# Editing an antibody against a MazG-like nucleotide pyrophosphohydrolase

The surface this antibody covers is a short, partly acidic loop and the helix that follows it, which displays a lysine among small hydrophobic side chains. It belongs to a MazG-like nucleotide pyrophosphohydrolase, possibly shown here as a single domain.

Target sequence: MSTVEERFELAKGAVEAVAKVTKDMHAIGVYDEPEYKAAAVLLITLTRAMVVLDPEKTREYSKESLEAAKTDILAQRPELASLFDGKGLGQYL

Starting antibody, heavy and light variable domains: VH: EVQLLESGGGLVQPGGSLRLSCAVSGISISKHSMNWVRQAPGKGLEWIGIIYRRGRTYYATWAKGRFTISRDNSKNTVYLQMNSLRAEDTAVYYCARYTISGFPGYYFDLWGQGTLVTVSS VL: DIQMTQSPSSVSASVGDRVTITCQSSPSIGSYDLSWYQQKPGKAPKLLIYEASNLQSGVPSRFSGSGSGTDFTLTISSLQPEDFATYYCGGDGTLDPDYTFGGGTKVEIK

The two are predicted to dock like this:
Amino acid sequence: MSTVEERFELAKGAVEAVAKVTKDMHAIGVYDEPEYKAAAVLLITLTRAMVVLDPEKTREYSKESLEAAKTDILAQRPELASLFDGKGLGQYL
Amino acid sequence: EVQLLESGGGLVQPGGSLRLSCAVSGISISKHSMNWVRQAPGKGLEWIGIIYRRGRTYYATWAKGRFTISRDNSKNTVYLQMNSLRAEDTAVYYCARYTISGFPGYYFDLWGQGTLVTVSS
Amino acid sequence: DIQMTQSPSSVSASVGDRVTITCQSSPSIGSYDLSWYQQKPGKAPKLLIYEASNLQSGVPSRFSGSGSGTDFTLTISSLQPEDFATYYCGGDGTLDPDYTFGGGTKVEIK
């Protein structure tokens, strides 16, 4: 694995860790608090770092992850379809 | 259909205390962060503080120690307790809903009509 | 702490005019943190634009917002009589829950 590939996998791991934390924060009802907003901004920032390191792998990763999340969310809450348009999470596809 | 209604304003002497209420109808406040904002006569808007869904509060630096925000979800009501009032606290006091739309933006999408507090010697 | 500086403090314009209002933040803030509010005399404020450029539901398309970082702009492309009001920018930082409003811009009809 090249040094660039190692840095990409590290950035990806960080995104996954922070995403898990934000999901846990949402589940306990703290999604209106500033720490949740900070974690959300951190996710965006780390995803931009992934783009710098490997744009094509980032695009494939984001599409895979968002499609999986979309499938799970819409199976339970179909009224949330607009979360995946261009203003919401869809901007990361 | 959703309504925020402030009450409890009036005339108070310097050094006095007053409790404002924000009665909410049409939505459950248990799902929302609620804020107080004030506006002195002829002046701009000034944020006072926020109470989150779980009851955690944050205040503007100038409000800390004198103002306390609380909530009673069973009454669908938010309160602003104001102590050690001064002439410069004379203002219209608004409650407002802090909403989440899009990630990570926050803003005040719903406002009450306000209640006037006059602090006069 | 975020400081919001609006300009101008007032503007006098005719119906049909293009009106531009600016808001400068110190420090820089994200576009997602900046909103615009309209307040008519004797009324509560009303949200116009959220996240710098998104129109709130029911707001006429003659209103638009733009900008990023430190410089943000509200534009009314063709001023109408009902647009006589004071306009405020407002926002917060990522880790700082303090919300700050600009000083306001009073739009007056000539």

All structures and outcomes here come from prediction, not from laboratory measurement. Numbering is sequential along each chain, with no antibody scheme applied. Antibody residues are marked heavy or light, and unmarked residues are the target's.

At the start, heavy CDR-H2 meets the target from Gly29 to Glu35, while CDR-H3 and the light chain cover Lys37 to Val41. Each mutant is compared with the parent, the best design up to that point.

## Heavy Tyr98→Arg

How is predicted binding affected by heavy Tyr98→Arg?

Result: Positively, and this mutant becomes the parent.

The tyrosine, in CDR-H3, has no steady contact with the target. Arginine, a long hydrogen-bond donor, reaches the backbone of Asp32. Heavy Phe103 also gains Ile44 and heavy Pro104 gains Ala40. These additions seem to outweigh a lost salt bridge between heavy Arg54 and Glu33.

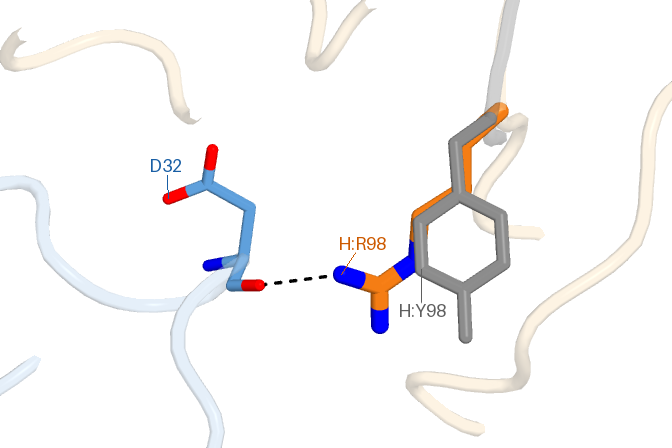
Heavy Tyr98→Arg near Asp32, with the old binder laid onto the new pose, the old side chain gray, the new one orange and the target blue. Each close-up shows one of several predicted models, with close polar atoms joined by dashes; the text counts only contacts that most of the models share.

## Heavy Pro104→Asp

Does the heavy Pro104→Asp mutant gain or lose predicted affinity?

Result: It loses a great deal.

This CDR-H3 proline rests against Tyr36, Lys37 and Ala40. With aspartate, the antibody cannot be placed reliably. Although a lysine is nearby, putting a charge against a largely nonpolar patch is probably costly.

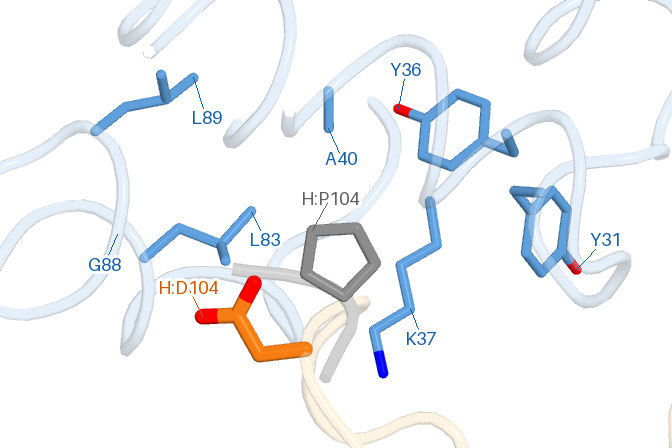
Heavy Pro104→Asp, with target residues including Tyr36, Lys37 and Ala40.

## Light Thr94→Ser

Would the light Thr94→Ser mutant be expected to bind less well than the parent?

Result: Yes, less well.

In the parent, this CDR-L3 threonine only grazes Lys37. Serine, one methyl group smaller, settles against Val41. The contacts do not explain the decline.

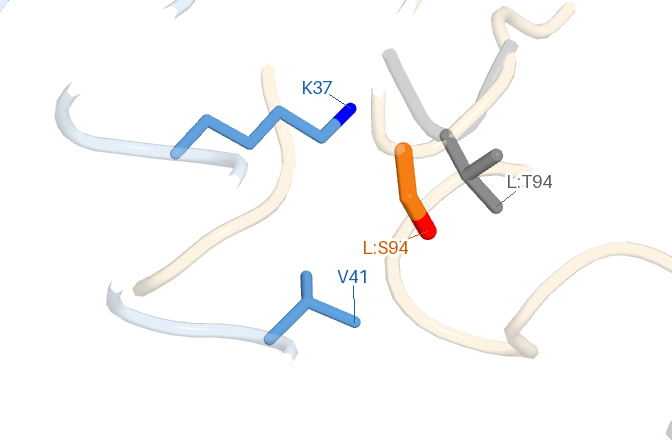
Light Thr94→Ser with Lys37 and Val41.

## Heavy Pro104→Ile

Assume heavy Pro104→Ile is introduced. Is binding predicted to drop?

Result: No, it is predicted to rise, and the edit is carried forward.

Where proline sits against Tyr36, Lys37 and Ala40, isoleucine only brushes those three, plus Val41 and Ile44. The gains lie elsewhere: heavy Ile100 moves from Asp32 to Glu79, the heavy Gly102 backbone hydrogen-bonds to Arg77, and heavy Arg54 regains its salt bridge with Glu33, although heavy Phe103 leaves Ile44. Removing proline's ring may let CDR-H3 resettle while keeping the position nonpolar.

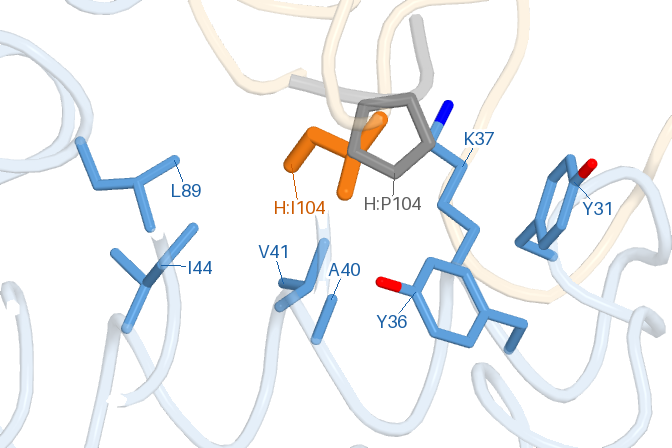
Heavy Pro104→Ile, with target residues including Tyr36, Lys37, Ala40, Val41 and Ile44.

## Heavy Arg53→Gly

Does heavy Arg53→Gly favor or disfavor predicted binding?

Result: It strongly disfavors it.

This CDR-H2 arginine hydrogen-bonds to the Gly29 backbone, lies against Tyr31 and Asp32, and holds Asp32 by both a salt bridge and a backbone hydrogen bond. Glycine has no side chain to do that work, and no dependable complex emerges.

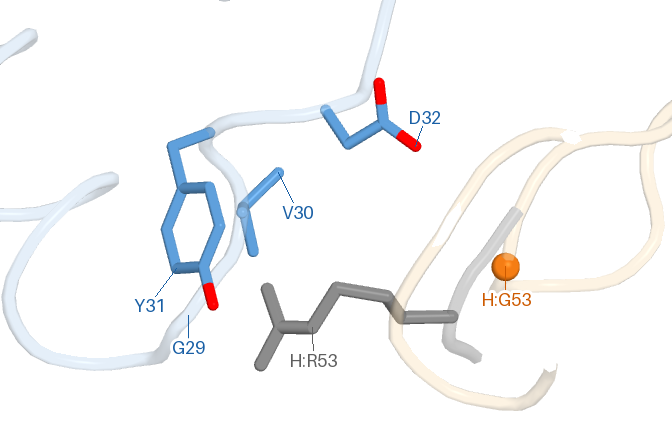
Heavy Arg53→Gly with Gly29, Val30, Tyr31 and Asp32.

## Light Asp92→Asn

What does light Asp92→Asn do to modelled binding?

Result: It weakens it sharply.

The CDR-L3 aspartate forms a salt bridge with Lys37, whereas asparagine hardly reaches the lysine. Their shapes are alike, so the charge is probably what matters. Heavy Ile104 gains Tyr92, but the heavy chain loses its Asp32 salt bridge, its Arg77 hydrogen bond and a contact with Tyr36.

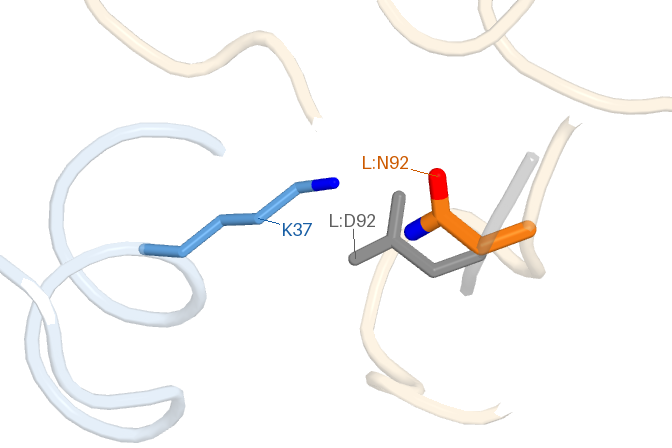
Light Asp92→Asn with Lys37.

## Heavy Phe103→Lys

Is the heavy Phe103→Lys mutant predicted to gain or lose affinity?

Result: It is predicted to lose affinity.

The CDR-H3 phenylalanine nestles among Tyr36, Ala40, Ile73, Leu89 and Tyr92. Lysine trades these for a hydrogen bond to Gln91, and the loop's contacts with Arg77 and Glu79 also go. A charged tip seems a poor substitute for a ring in this hydrophobic cluster.

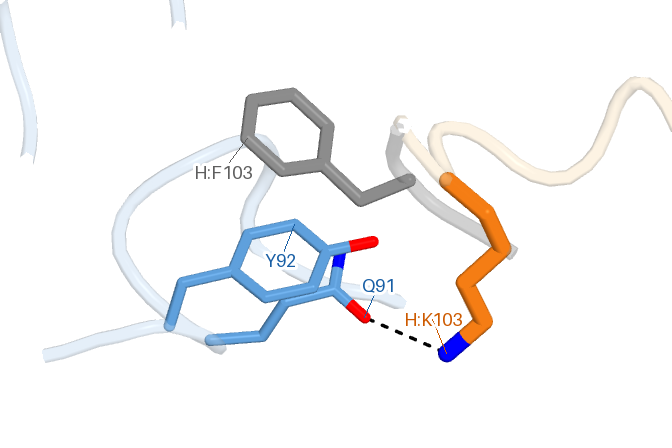
Heavy Phe103→Lys with Gln91 and Tyr92, the old binder laid onto the new pose.

## Light Asp33→Thr

Would the light Asp33→Thr mutant have weaker predicted binding than the parent?

Result: Yes, weaker.

This CDR-L1 aspartate is the other salt-bridge partner of Lys37, and the short, neutral threonine keeps only a faint contact. The heavy chain gains contacts with Gly29, Tyr31 and Tyr92, but loses two polar links to Asp32 and one to Arg77. Lys37 appears to suit having both acids.

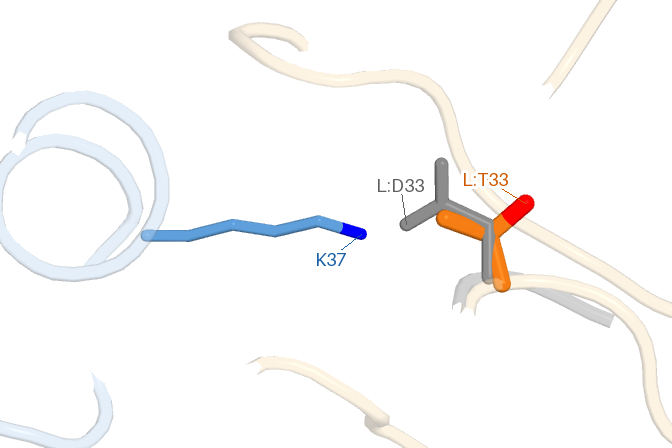
Light Asp33→Thr with Lys37.

## Light Asn54→Tyr

Suppose light Asn54→Tyr is made. Is binding predicted to drop?

Result: Yes, it is predicted to drop.

The CDR-L2 asparagine has no lasting target contact, while tyrosine reaches Lys87. The heavy chain picks up Gly29, Tyr31 and Tyr92, but CDR-H3 gives up contacts with Tyr36, Arg77 and Glu79. A new contact at the rim may come at the cost of how that loop sits.

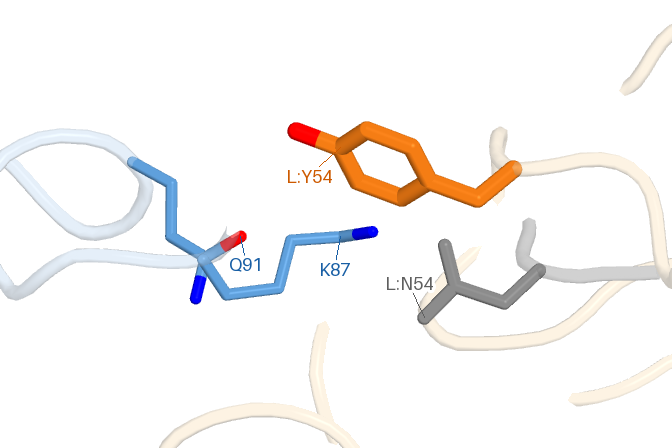
Light Asn54→Tyr with Lys87 and Gln91.

## Heavy Arg53→Trp

Is heavy Arg53→Trp expected to favor binding or disfavor it?

Result: To disfavor it, by a wide margin.

Tryptophan supplies the bulk that glycine lacks, yet the placement is again uncertain. A rigid, neutral ring cannot form arginine's salt bridge with Asp32 and is unlikely to match its reach to Gly29. Size alone does not seem to be enough.

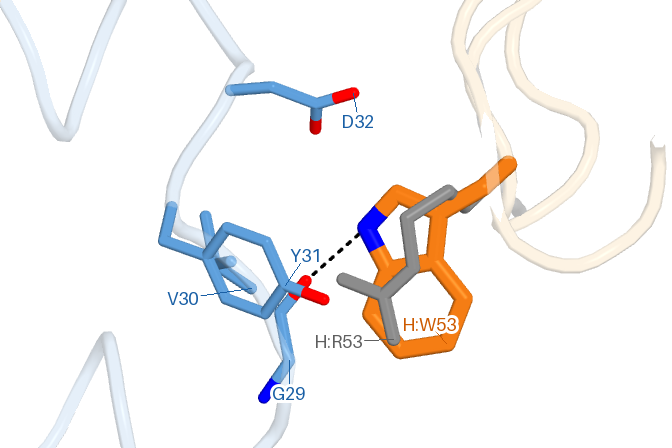
Heavy Arg53→Trp with Gly29, Val30, Tyr31 and Asp32.

## Heavy Arg54→Thr

How does predicted binding respond to heavy Arg54→Thr?

Result: Negatively.

This CDR-H2 arginine lies along Val30 and forms a salt bridge with Glu33. Threonine keeps just a hydrogen bond to Glu33, probably because it lacks both length and charge. Elsewhere, contacts with Gly29, Tyr31 and Ile44 appear, while others with Asp32, Tyr36 and Lys37 disappear.

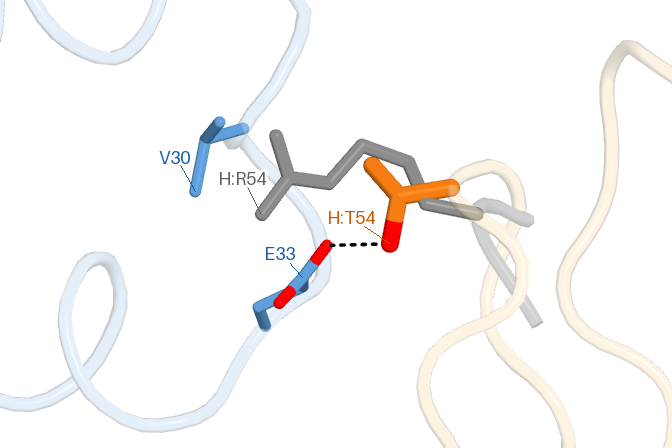
Heavy Arg54→Thr with Val30 and Glu33.

## Heavy Arg54→Asn

Does the heavy Arg54→Asn mutant gain or lose affinity in the prediction?

Result: It loses heavily.

With asparagine in place of the arginine that spans Val30 and Glu33, no trustworthy arrangement is found. Both short, neutral replacements fall behind, suggesting a need for reach or positive charge. The contacts do not show why asparagine fares worse than threonine.

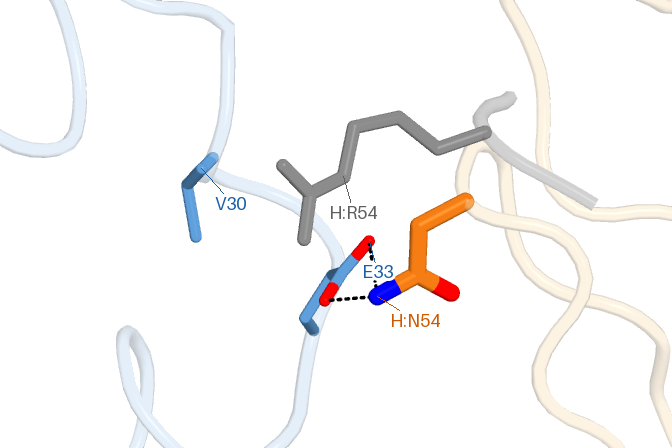
Heavy Arg54→Asn with Val30 and Glu33.

## Light Pro97→Leu

Would the light Pro97→Leu mutant be predicted to bind less well than the parent?

Result: Yes, far less well.

Both residues touch Pro34, so that contact does not explain the fall. Heavy Arg54 swaps Glu33 for the Ile28 backbone, and CDR-H3 gains Tyr92 but loses contacts with Tyr36 and Arg77. Proline may hold CDR-L3 in a shape that the rest of the interface depends on.

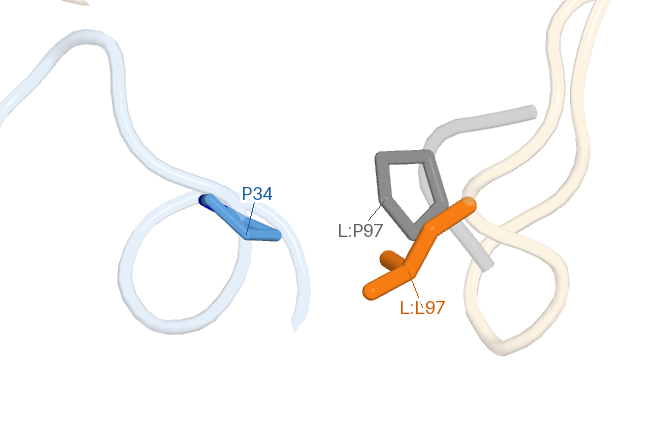
Light Pro97→Leu with Pro34.

## Heavy Gly102→Ser

Assume heavy Gly102→Ser is introduced. Is predicted binding lowered?

Result: No, it rises, and this mutant becomes the parent.

Glycine bonds to Arg77 through its backbone. Serine keeps that bond and adds a hydrogen bond to Tyr92, which heavy Ile104 now touches too. The small hydroxyl group seems to find a partner without displacing the loop.

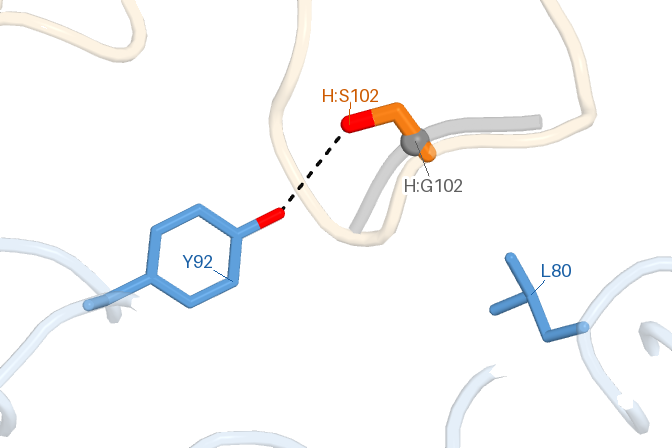
Heavy Gly102→Ser with Leu80 and Tyr92.

## Light Gly93→Pro

Does light Gly93→Pro favor or disfavor modelled binding?

Result: It greatly disfavors it.

The glycine makes only glancing contact with Lys37, yet proline leaves the complex without a reliable position. Proline restricts the backbone and removes its amide hydrogen, which could distort CDR-L3 right beside light Asp92.

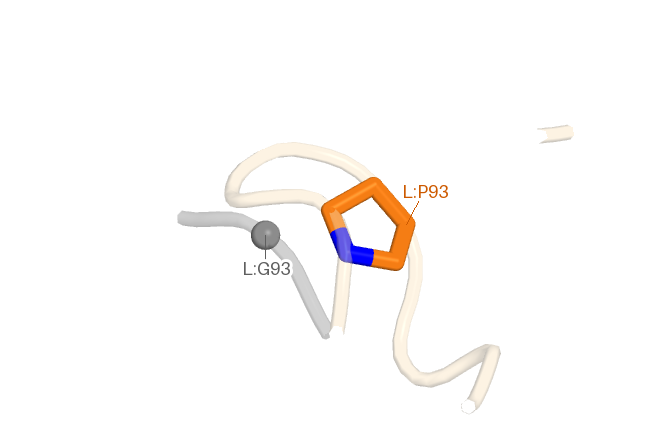
Light Gly93→Pro, with no target residue close enough to be drawn.

## Heavy Ile104→Pro

How is expected binding affected by heavy Ile104→Pro?

Result: Very negatively.

The restored proline touches Tyr92, just as isoleucine does. However, heavy Ser102 and heavy Phe103 both lose backbone hydrogen bonds to Arg77, and heavy Ile100 leaves Glu79. This largely mirrors the forward edit, supporting the idea that position 104 governs how CDR-H3 lies.

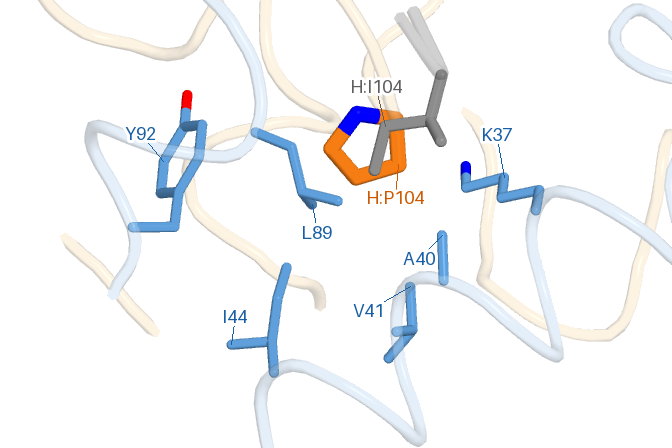
Heavy Ile104→Pro, with target residues including Ala40, Val41, Ile44 and Tyr92.

## Heavy Arg53→Thr

Is affinity predicted to be gained or lost with heavy Arg53→Thr?

Result: Lost, and by a lot.

In this parent, the arginine hydrogen-bonds to Tyr31 as well as holding Gly29 and Asp32. Threonine is polar but short and uncharged, and the antibody again has no convincing placement. All three replacements suggest that the site needs arginine's combination of length, charge and hydrogen-bond donors.

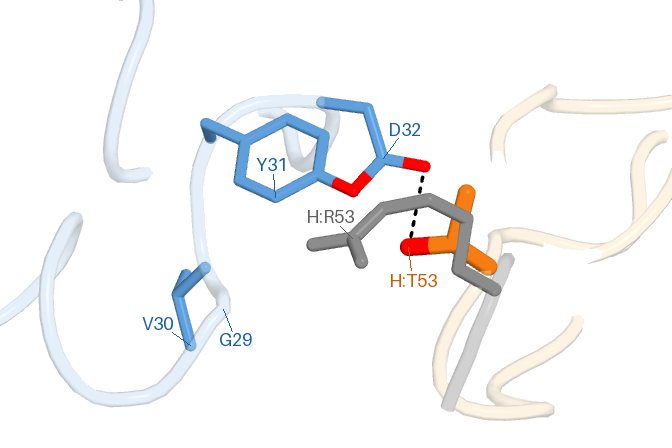
Heavy Arg53→Thr with Gly29, Val30, Tyr31 and Asp32.

## The best design

The best design carries heavy Tyr98→Arg, heavy Pro104→Ile and heavy Gly102→Ser, all in CDR-H3. Its interface is modelled with confidence, and it is predicted to bind far better than the start.

Final sequence: VH: EVQLLESGGGLVQPGGSLRLSCAVSGISISKHSMNWVRQAPGKGLEWIGIIYRRGRTYYATWAKGRFTISRDNSKNTVYLQMNSLRAEDTAVYYCARRTISSFIGYYFDLWGQGTLVTVSS VL: DIQMTQSPSSVSASVGDRVTITCQSSPSIGSYDLSWYQQKPGKAPKLLIYEASNLQSGVPSRFSGSGSGTDFTLTISSLQPEDFATYYCGGDGTLDPDYTFGGGTKVEIK

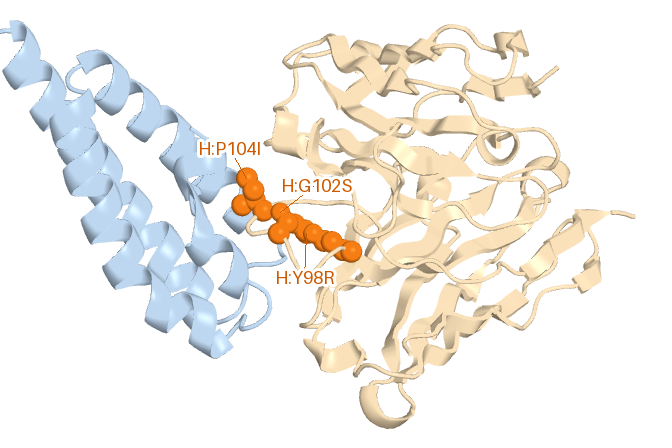
The whole final complex, with the target pale blue, the binder pale orange and the side chains that differ from the start as orange spheres.

## What this target wants from a binder

Along the stretch from Ile28 to Glu35, the predictions favor long, positively charged hydrogen-bond donors. Heavy Arg53 holds Gly29, Tyr31 and Asp32, and heavy Arg98 reaches the Asp32 backbone. Heavy Arg54 is favored too, though it finishes against Ile28 and Val30 without its salt bridge. Heavy Arg56, never edited, pairs with Glu33 and Glu35.

At Lys37, they favor two acids, light Asp33 and light Asp92. In the cluster of Tyr36, Ala40, Leu89 and Tyr92, they favor the aromatic ring of heavy Phe103. Beside it, a small hydroxyl at heavy 102 bonds to Tyr92, and isoleucine at heavy 104 seems to let the loop's backbone reach Arg77.

The predictions argue against neutralizing these charges, placing lysine at heavy 103, placing aspartate or proline at heavy 104, and adding a bulky ring at light 54. They also favor keeping light Gly93, light Thr94 and light Pro97, whose value is greater than their modest contacts suggest.